# Shaping a nanobody against ribosomal protein uL22

The target is uL22, a protein of the bacterial large ribosomal subunit. The site spans helical surfaces, neighbouring loops and a strand. All structures and binding outcomes here are computational estimates, and none has been measured.

Target sequence: MKAVARHVRIPPRKARLAIDLVRGKPVGEALVILQRLPNKSARIAKKVLESAVANAVHNDGLSPSVLYIERAYVDEGPRWKRILPKDRGRAFRILKRTSHITIELGIGAPQAQPRGRRARSTAASQQEEQK

Starting nanobody, the binder: QVKLEESGGGLVQAGGSLRLSCAASGSISSISNMGWFRQAPGKEREFVADIILVVDLTYYADSVKGRFTIYRDNYKNTVYLQMNSLKPEDTAVYYCNAHAFGPWRSYWGQGTQVTVSS

Computed backbone of the complex, before any changes:
């Protein structure tokens, strides 16, 4: 499942720093990482991730517990060029960069606890083995 | 190692309520989320609810949204599932599930039976 934030007013380089930290991680771990970062790029990335998880839960009935960030990338968005007059015929250009942030989720397989799961001693008995 | 212990299951009339509890013990500092799955006889295990502990974000399956509430105790490593307006189709074994990071590892409880009579 996928979520995109378009026209985010963050330079692509800064957005990529946040995205690179969480690419490939389970969604639970990624949310913790992004929550702890004290910058705007992490807050926006967290919102995109939350949207992707909500889409997976709503559209596909998936648990967040099996989701990981399969792909995450930043595309450069439109630039906003401003020309500020400077004294004596010199112009000063300011480039305001934007980003498109994409997070795609995949279904992963977390490791089982050591010594495997207890399949035979539950009240539901044998059904767990078929999954 | 993380150990999960469920409680609170039982038999209830349709329209009634139950509260499930799941207590985590052991090496719990790395747990990122806890939640609930359920499995009815002859059906695949399905997601019910999950809570991301550090950020307190909750997620629900559409079939239980508005009726079930997942929450945690701030002082204990215990997660609750308040189940209201229960229906016969909610009958299942409910499993507590926890995930840790570094490495990404899944822990499961033994399950608790919930039976909703018509």
């Amino acid at each position: 499942m996928k979520a995109v934030a378009r026209h985010v007013r963050i330079p692509p380089r800064k957005a990529r720093l946040a995205i690179d930290l969480v690419r490939g991680k389970p969604v639970g771990e990624a949310l913790v990482i992004l929550q702890r970062l004290p910058n705007k790029s992490a807050r926006i990335a967290k919102k995109v991730l939350e949207s992707a998880v909500a889409n997976a839960v709503h559209n596909d009935g998936l648990s967040p517990s099996v989701l990981y960030i399969e792909r995450a990338y930043v595309d450069e968005g439109p630039r906003w060029k401003r020309i500020l007059p400077k004294d004596r015929g010199r112009a000063f250009r300011i480039l305001k960069r934007t980003s498109h942030i994409t997070i795609e989720l995949g279904i992963g397989a977390p490791q089982a606890q050591p010594r495997g799961r207890r399949a035979r001693s539950t009240a539901a008995s044998q059904q767990e083995e078929q999954k | 190692q993380v150990k999960l212990e469920e409680s609170g299951g039982g038999l209830v009339q349709a329209g009634g309520s139950l509260r499930l509890s799941c207590a985590a013990s052991g090496s719990i500092s790395s747990i990122s989320n806890m939640g609930w799955f359920r499995q009815a006889p002859g059906k695949e295990r399905e997601f019910v609810a999950d809570i991301i502990l550090v950020v307190d974000l909750t997620y629900y399956a559409d079939s239980v949204k508005g009726r079930f509430t997942i929450y945690r105790d701030n002082y204990k490593n215990t997660v609750y599932l308040q189940m209201n307006s229960l229906k016969p189709e909610d009958t299942a074994v409910y499993y507590c599930n926890a995930h840790a990071f570094g490495p990404w590892r899944s822990y499961w409880g033994q399950g608790t039976q919930v039976t909703v009579s018509s």

Numbering runs sequentially along each chain rather than following an antibody scheme. Each variant is built from, and compared with, the running best.

## Variant 1

Problem: What does D50F+F101N do in CDR2 and CDR3?

Solution: Predicted affinity falls sharply. Binder Asp50 originally packs against target Pro64, and binder Phe101 against target Glu29. The variant has no reliable pose, and either swap could be responsible.

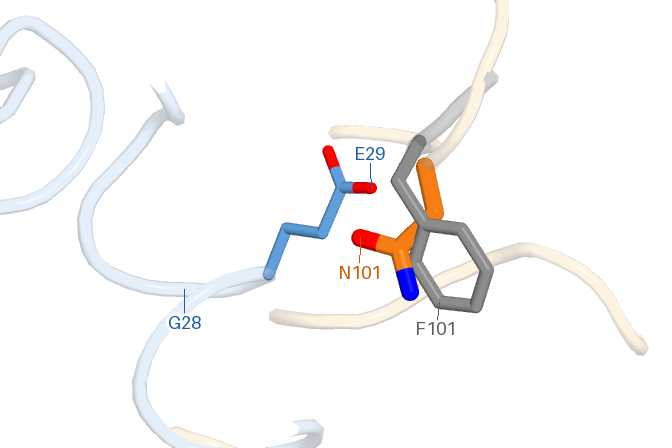
F101N overlaid on the earlier pose near target Gly28 and Glu29, with the old side chain gray, the new orange and the target blue. The close-ups each come from a single predicted structure, whose polar contacts are dashed; only those that persist from model to model count as bonds in the text.

## Variant 2

Problem: Does S32T in CDR1 matter?

Solution: Predicted binding is essentially unchanged. Threonine adds a methyl group but rests on target Gly28 just as serine does. The starting design remains the running best.

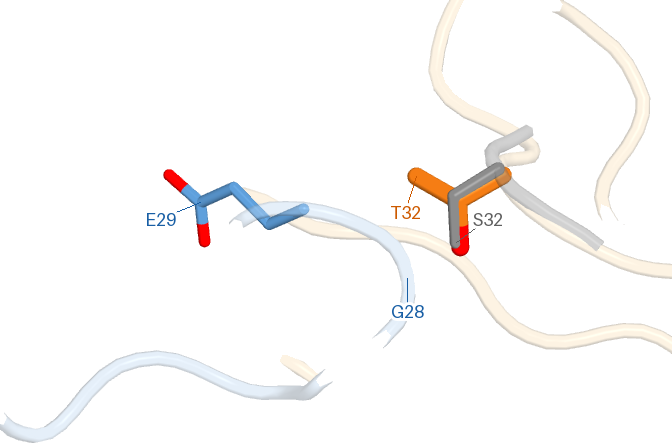
S32T beside target Gly28 and Glu29.

## Variant 3

Problem: How does L57I+Y107F, in CDR2 and CDR3, fare?

Solution: It is predicted to bind worse. Binder position 57 moves from target Glu50 to Leu31, and binder position 107 lets go of target Gln113. The pose shifts, costing binder Trp104 its backbone hydrogen bond to target Gln111.

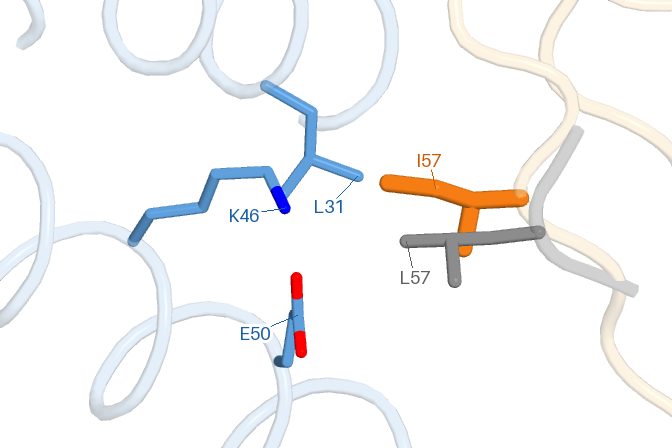
L57I with target Leu31, Lys46 and Glu50.

## Variant 4

Problem: What follows from L57D+Y59I in CDR2?

Solution: The pair is predicted to impair binding severely, and no dependable pose emerges. Aspartate may be repelled by target Glu50, which binder Leu57 touches. Isoleucine may fail to replace the binder Tyr59 ring against target Val53, Val57 and Pro64.

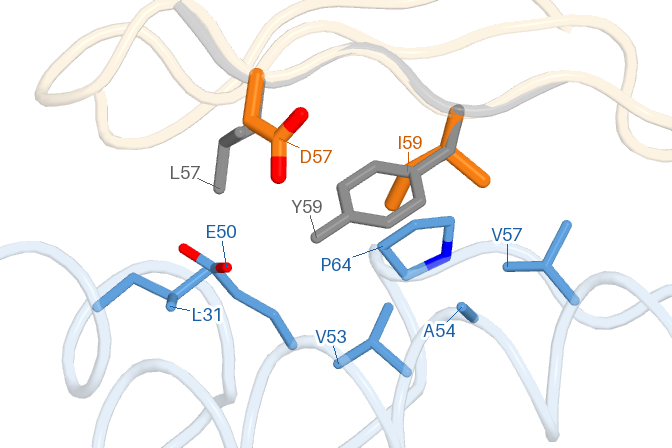
L57D+Y59I overlaid on the earlier pose near target Glu50, Val53, Val57 and Pro64.

## Variant 5

Problem: What happens with W104F in CDR3?

Solution: Predicted affinity drops steeply, leaving the pose uncertain. Binder Trp104 spans target Pro26, Val66, Leu67, Tyr68, Gly108 and Pro110. In this arrangement, a smaller ring probably cannot cover so broad a patch.

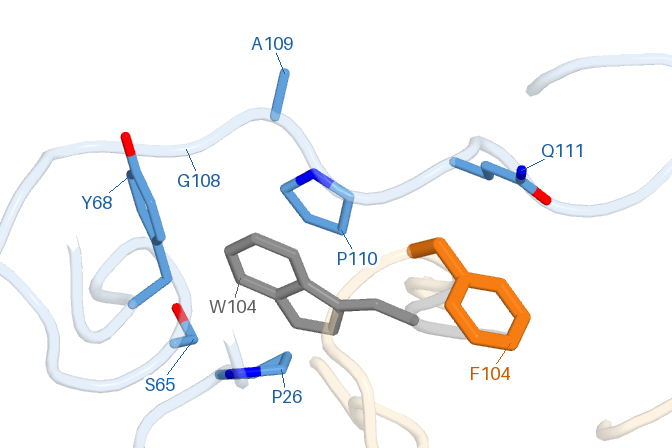
W104F overlaid on the earlier pose near target Pro26, Tyr68 and Pro110.

## Variant 6

Problem: How does CDR2 respond to D50L+L57K?

Solution: The variant is predicted to bind much worse. Leucine might seem suited to target Pro64, and lysine to target Glu50, yet no convincing pose forms. Neither swap can be blamed individually.

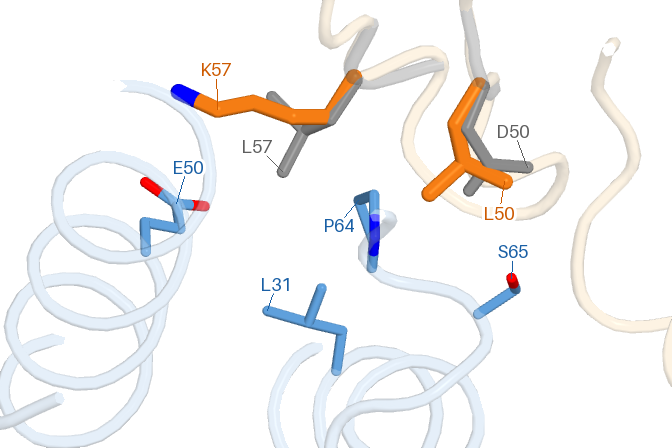
D50L+L57K overlaid on the earlier pose near target Glu50 and Pro64.

## Variant 7

Problem: What does F101S do in CDR3?

Solution: It is predicted to impair binding greatly, with no trustworthy pose. Serine removes the ring lying against target Glu29. Together with the asparagine variant, this suggests that small polar residues offer too little packing surface here.

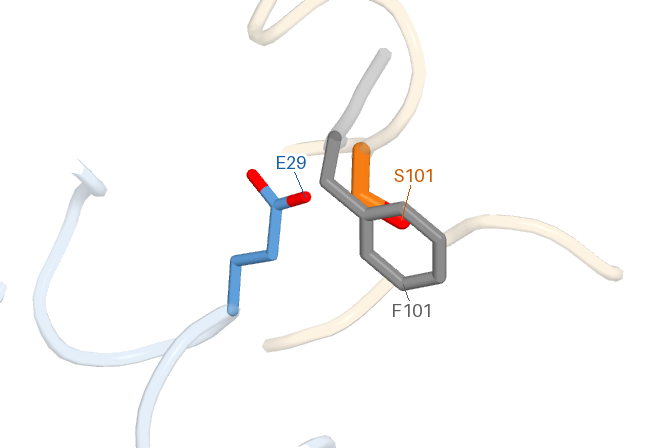
F101S overlaid on the earlier pose near target Glu29.

## Variant 8

Problem: What comes of V54E in CDR2?

Solution: Predicted affinity rises. Glutamate keeps valine's contact with target Val32 and adds a salt bridge to target Arg36, the likely source of the gain. Binder Gly102 also gains a backbone hydrogen bond to target Glu29, although binder contacts with target Gln111 and Gln113 thin out. This becomes the running best.

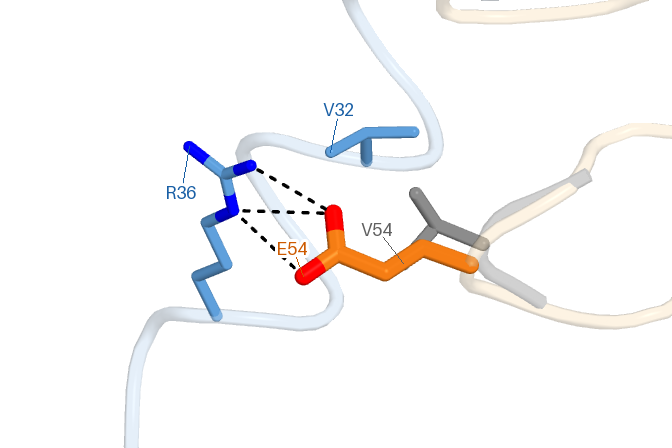
V54E with target Val32 and Arg36.

## Variant 9

Problem: How does V55L in CDR2 compare?

Solution: It is predicted to bind worse. Both side chains touch target Leu31, Val32, Gln35 and Lys46. Binder Leu57 loses target Leu31 while other contacts appear, so the cause is unclear.

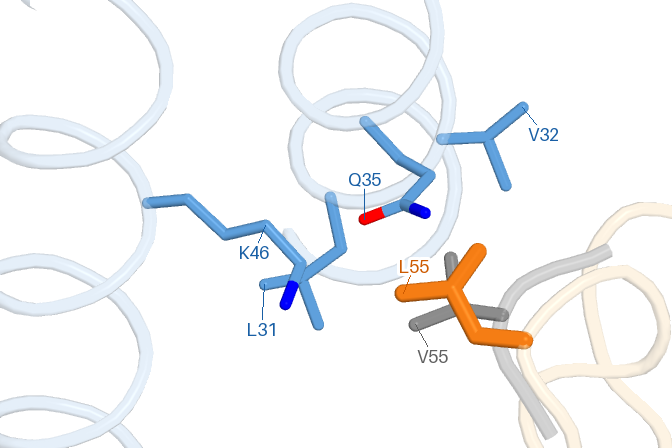
V55L among target Leu31, Val32, Gln35 and Lys46.

## Variant 10

Problem: What is the effect of E54F+Y59W in CDR2?

Solution: Predicted affinity falls a long way, and the pose is unresolved. Phenylalanine cannot form the salt bridge with target Arg36, and tryptophan may crowd tyrosine's place against target Val53, Val57 and Pro64.

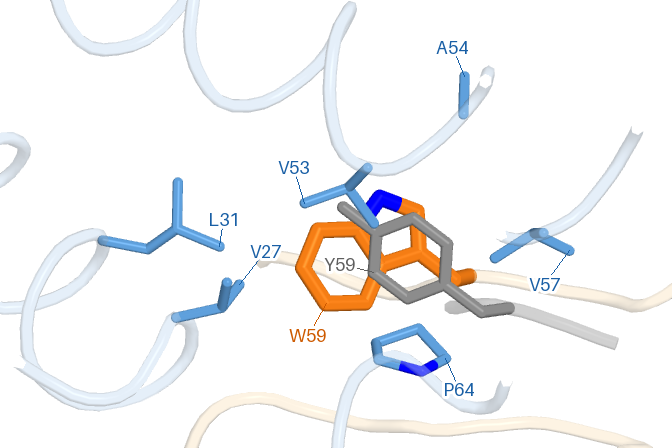
Y59W with target Val53, Val57 and Pro64.

## Variant 11

Problem: What about E54F alone?

Solution: This swap is predicted to impair binding. The ring only grazes target Arg36, losing the salt bridge and the packing on target Val32. The decline is smaller than with the pair, suggesting that Y59W adds its own penalty.

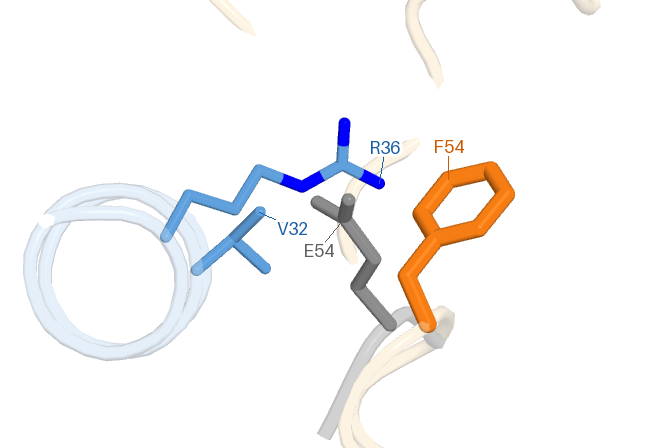
E54F with target Val32 and Arg36.

## Variant 12

Problem: What does S32F do in CDR1?

Solution: Predicted affinity falls. Serine skims target Gly28, Glu29 and Val32, whereas phenylalanine settles on Gly28. Its bulk probably drives the pose shift, in which binder Phe101 leaves target Val32 and binder Gly102 loses its hydrogen bond to target Glu29.

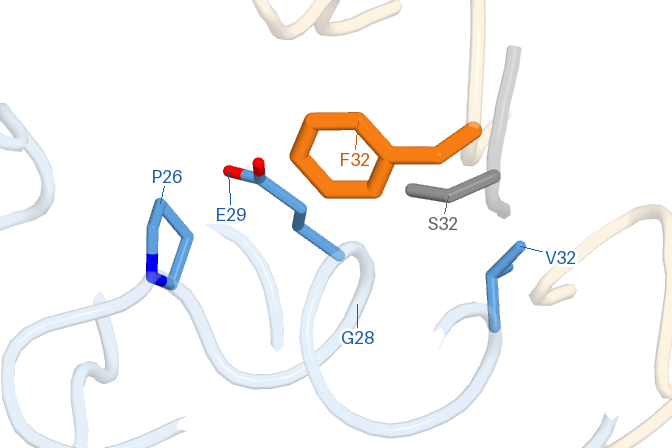
S32F near target Gly28, Glu29 and Val32.

## Variant 13

Problem: How does I52K+E54D in CDR2 fare?

Solution: It is predicted to bind far worse and lacks a credible pose. Lysine puts charge where isoleucine meets the nonpolar target Leu31, while the shorter aspartate may not reach target Arg36. Either could matter.

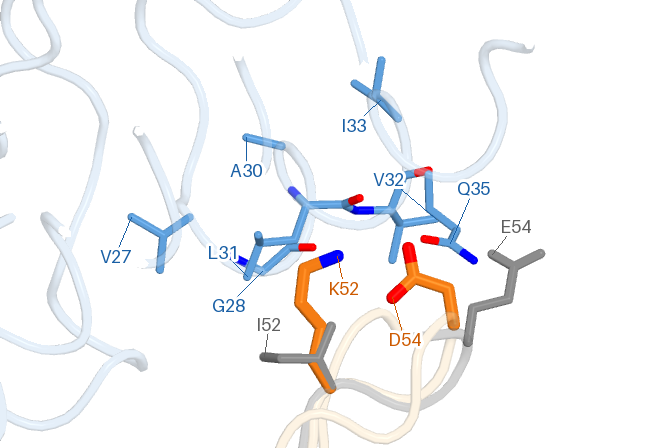
I52K+E54D overlaid on the earlier pose near target Gly28, Leu31 and Val32.

## Variant 14

Problem: What follows from S32T+H99K, in CDR1 and CDR3?

Solution: The pair is predicted to improve binding and becomes the running best. Threonine packs against target Gly28, Glu29 and Val32, which serine only brushes. Lysine keeps histidine's contact with target Ser65 and adds a hydrogen bond to its backbone. S32T was neutral earlier, hinting at a role for lysine, but the background differs and the pose shifts, so credit stays with the pair.

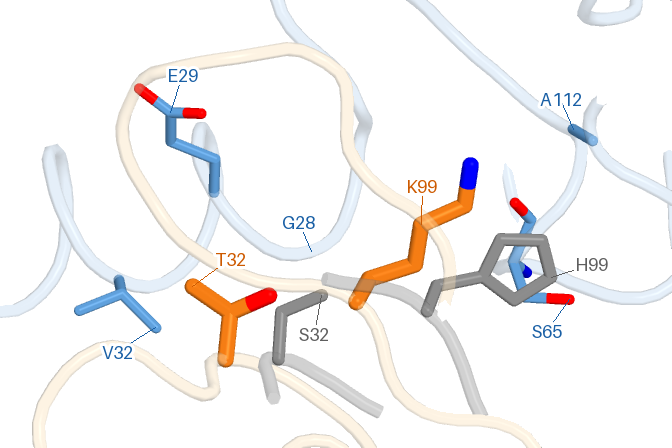
S32T+H99K with target Gly28, Glu29, Val32 and Ser65.

## Variant 15

Problem: What does I52Y+E54T do in CDR2?

Solution: Predicted affinity plunges, and no reliable pose remains. Tyrosine may be too large for isoleucine's spot against target Gly28 and Leu31, and threonine has no charge to offer target Arg36.

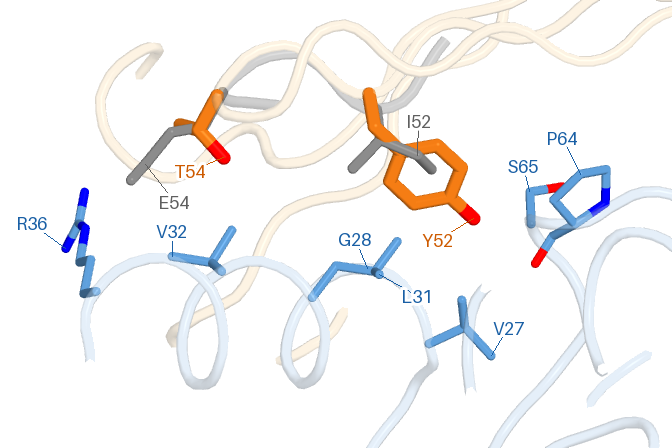
I52Y+E54T overlaid on the earlier pose near target Gly28, Leu31 and Arg36.

## Variant 16

Problem: How does N33T+I52F, in CDR1 and CDR2, compare?

Solution: It is predicted to bind much worse. Binder position 33 stays marginal, while phenylalanine extends isoleucine's contacts to target Val27 and Pro64. However, binder Thr32 loses target Glu29, and binder Glu54 stops packing on target Arg36. The added bulk may unsettle its neighbours.

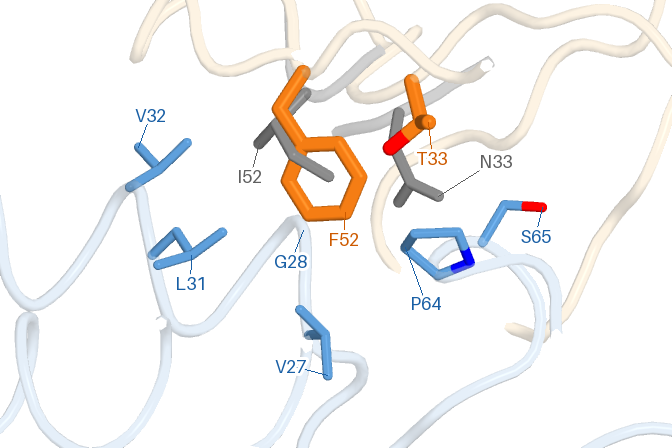
N33T+I52F near target Val27, Gly28, Leu31 and Pro64.

## Variant 17

Problem: What comes of T32S+G102D, in CDR1 and CDR3?

Solution: These swaps are predicted to impair binding heavily. Serine keeps only target Gly28. Aspartate, replacing a glycine beside target Glu29, finds no stable partner, perhaps through charge repulsion. The pose shifts, and binder Lys99 loses its hydrogen bond to target Ser65.

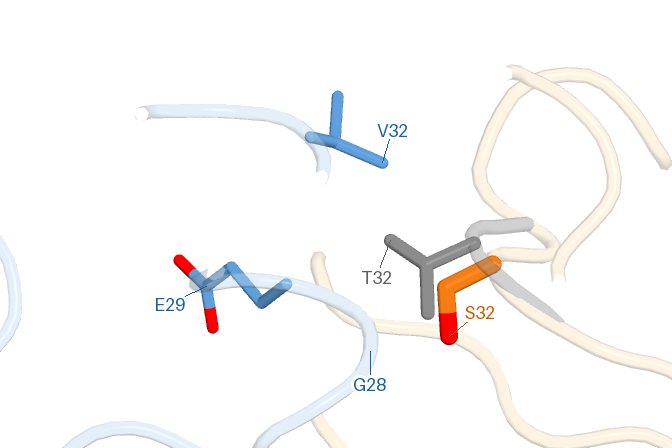
T32S with target Gly28, Glu29 and Val32.

## Variant 18

Problem: What happens with V55L+W104F, in CDR2 and CDR3?

Solution: The pair is predicted to bind better and is carried forward, although each swap alone lowered predicted affinity earlier. Leucine keeps target Gln35, leaves Lys46 and picks up Leu31 and Val32. Binder Trp104 by now touches only target Pro26 and Tyr68, and phenylalanine retains both. The changed surroundings may explain the reversal, but neither swap is isolated here.

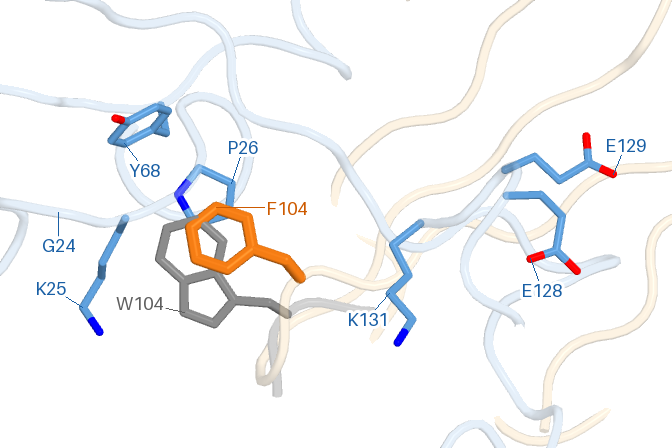
W104F with target Pro26 and Tyr68.

## What this target wants

The overall best carries S32T+V54E+V55L+H99K+W104F. It is predicted to bind far better than the start, with a confidently modelled interface.

Final sequence: QVKLEESGGGLVQAGGSLRLSCAASGSISSITNMGWFRQAPGKEREFVADIILELDLTYYADSVKGRFTIYRDNYKNTVYLQMNSLKPEDTAVYYCNAKAFGPFRSYWGQGTQVTVSS

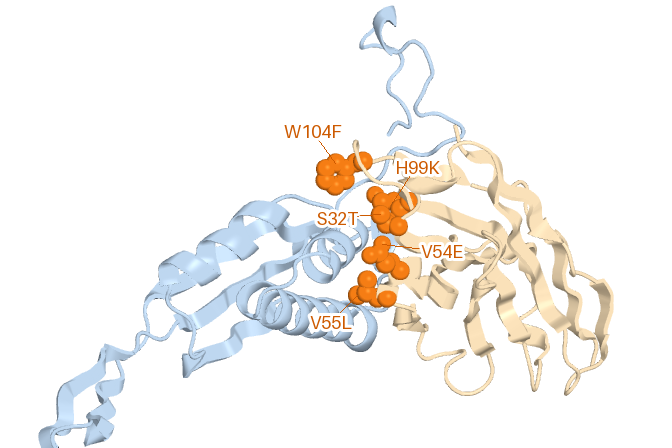
The final complex, with the target pale blue, the binder pale orange and side chains that differ from the start as orange spheres.

The predictions favor a largely nonpolar interface with a well-placed charge: binder Glu54 pairing with target Arg36. Aliphatic binder Ile52 and Leu55 cover target Leu31, and compact binder Thr32 fits against target Gly28, Glu29 and Val32.

Aromatic rings carry much of the rest. Binder Tyr59 meets target Val53, Val57 and Pro64, binder Phe101 meets target Glu29, Val32 and Ile33, and binder position 104 meets target Pro26 and Tyr68. Binder framework residues Phe37 and Phe47, never varied, rest on target Ser63. Binder Lys99 packs on target Ser65, though its hydrogen bond is absent from the final model.

On the binder, the predictions argue against a bulky residue at 32, a small polar one at 101, and losing Glu54. Replacing Asp50, Ile52, Leu57, Tyr59 or Gly102 also looks risky, though that evidence comes only from paired swaps. The preferred size at 55 and 104 appears to depend on the surrounding residues and the pose.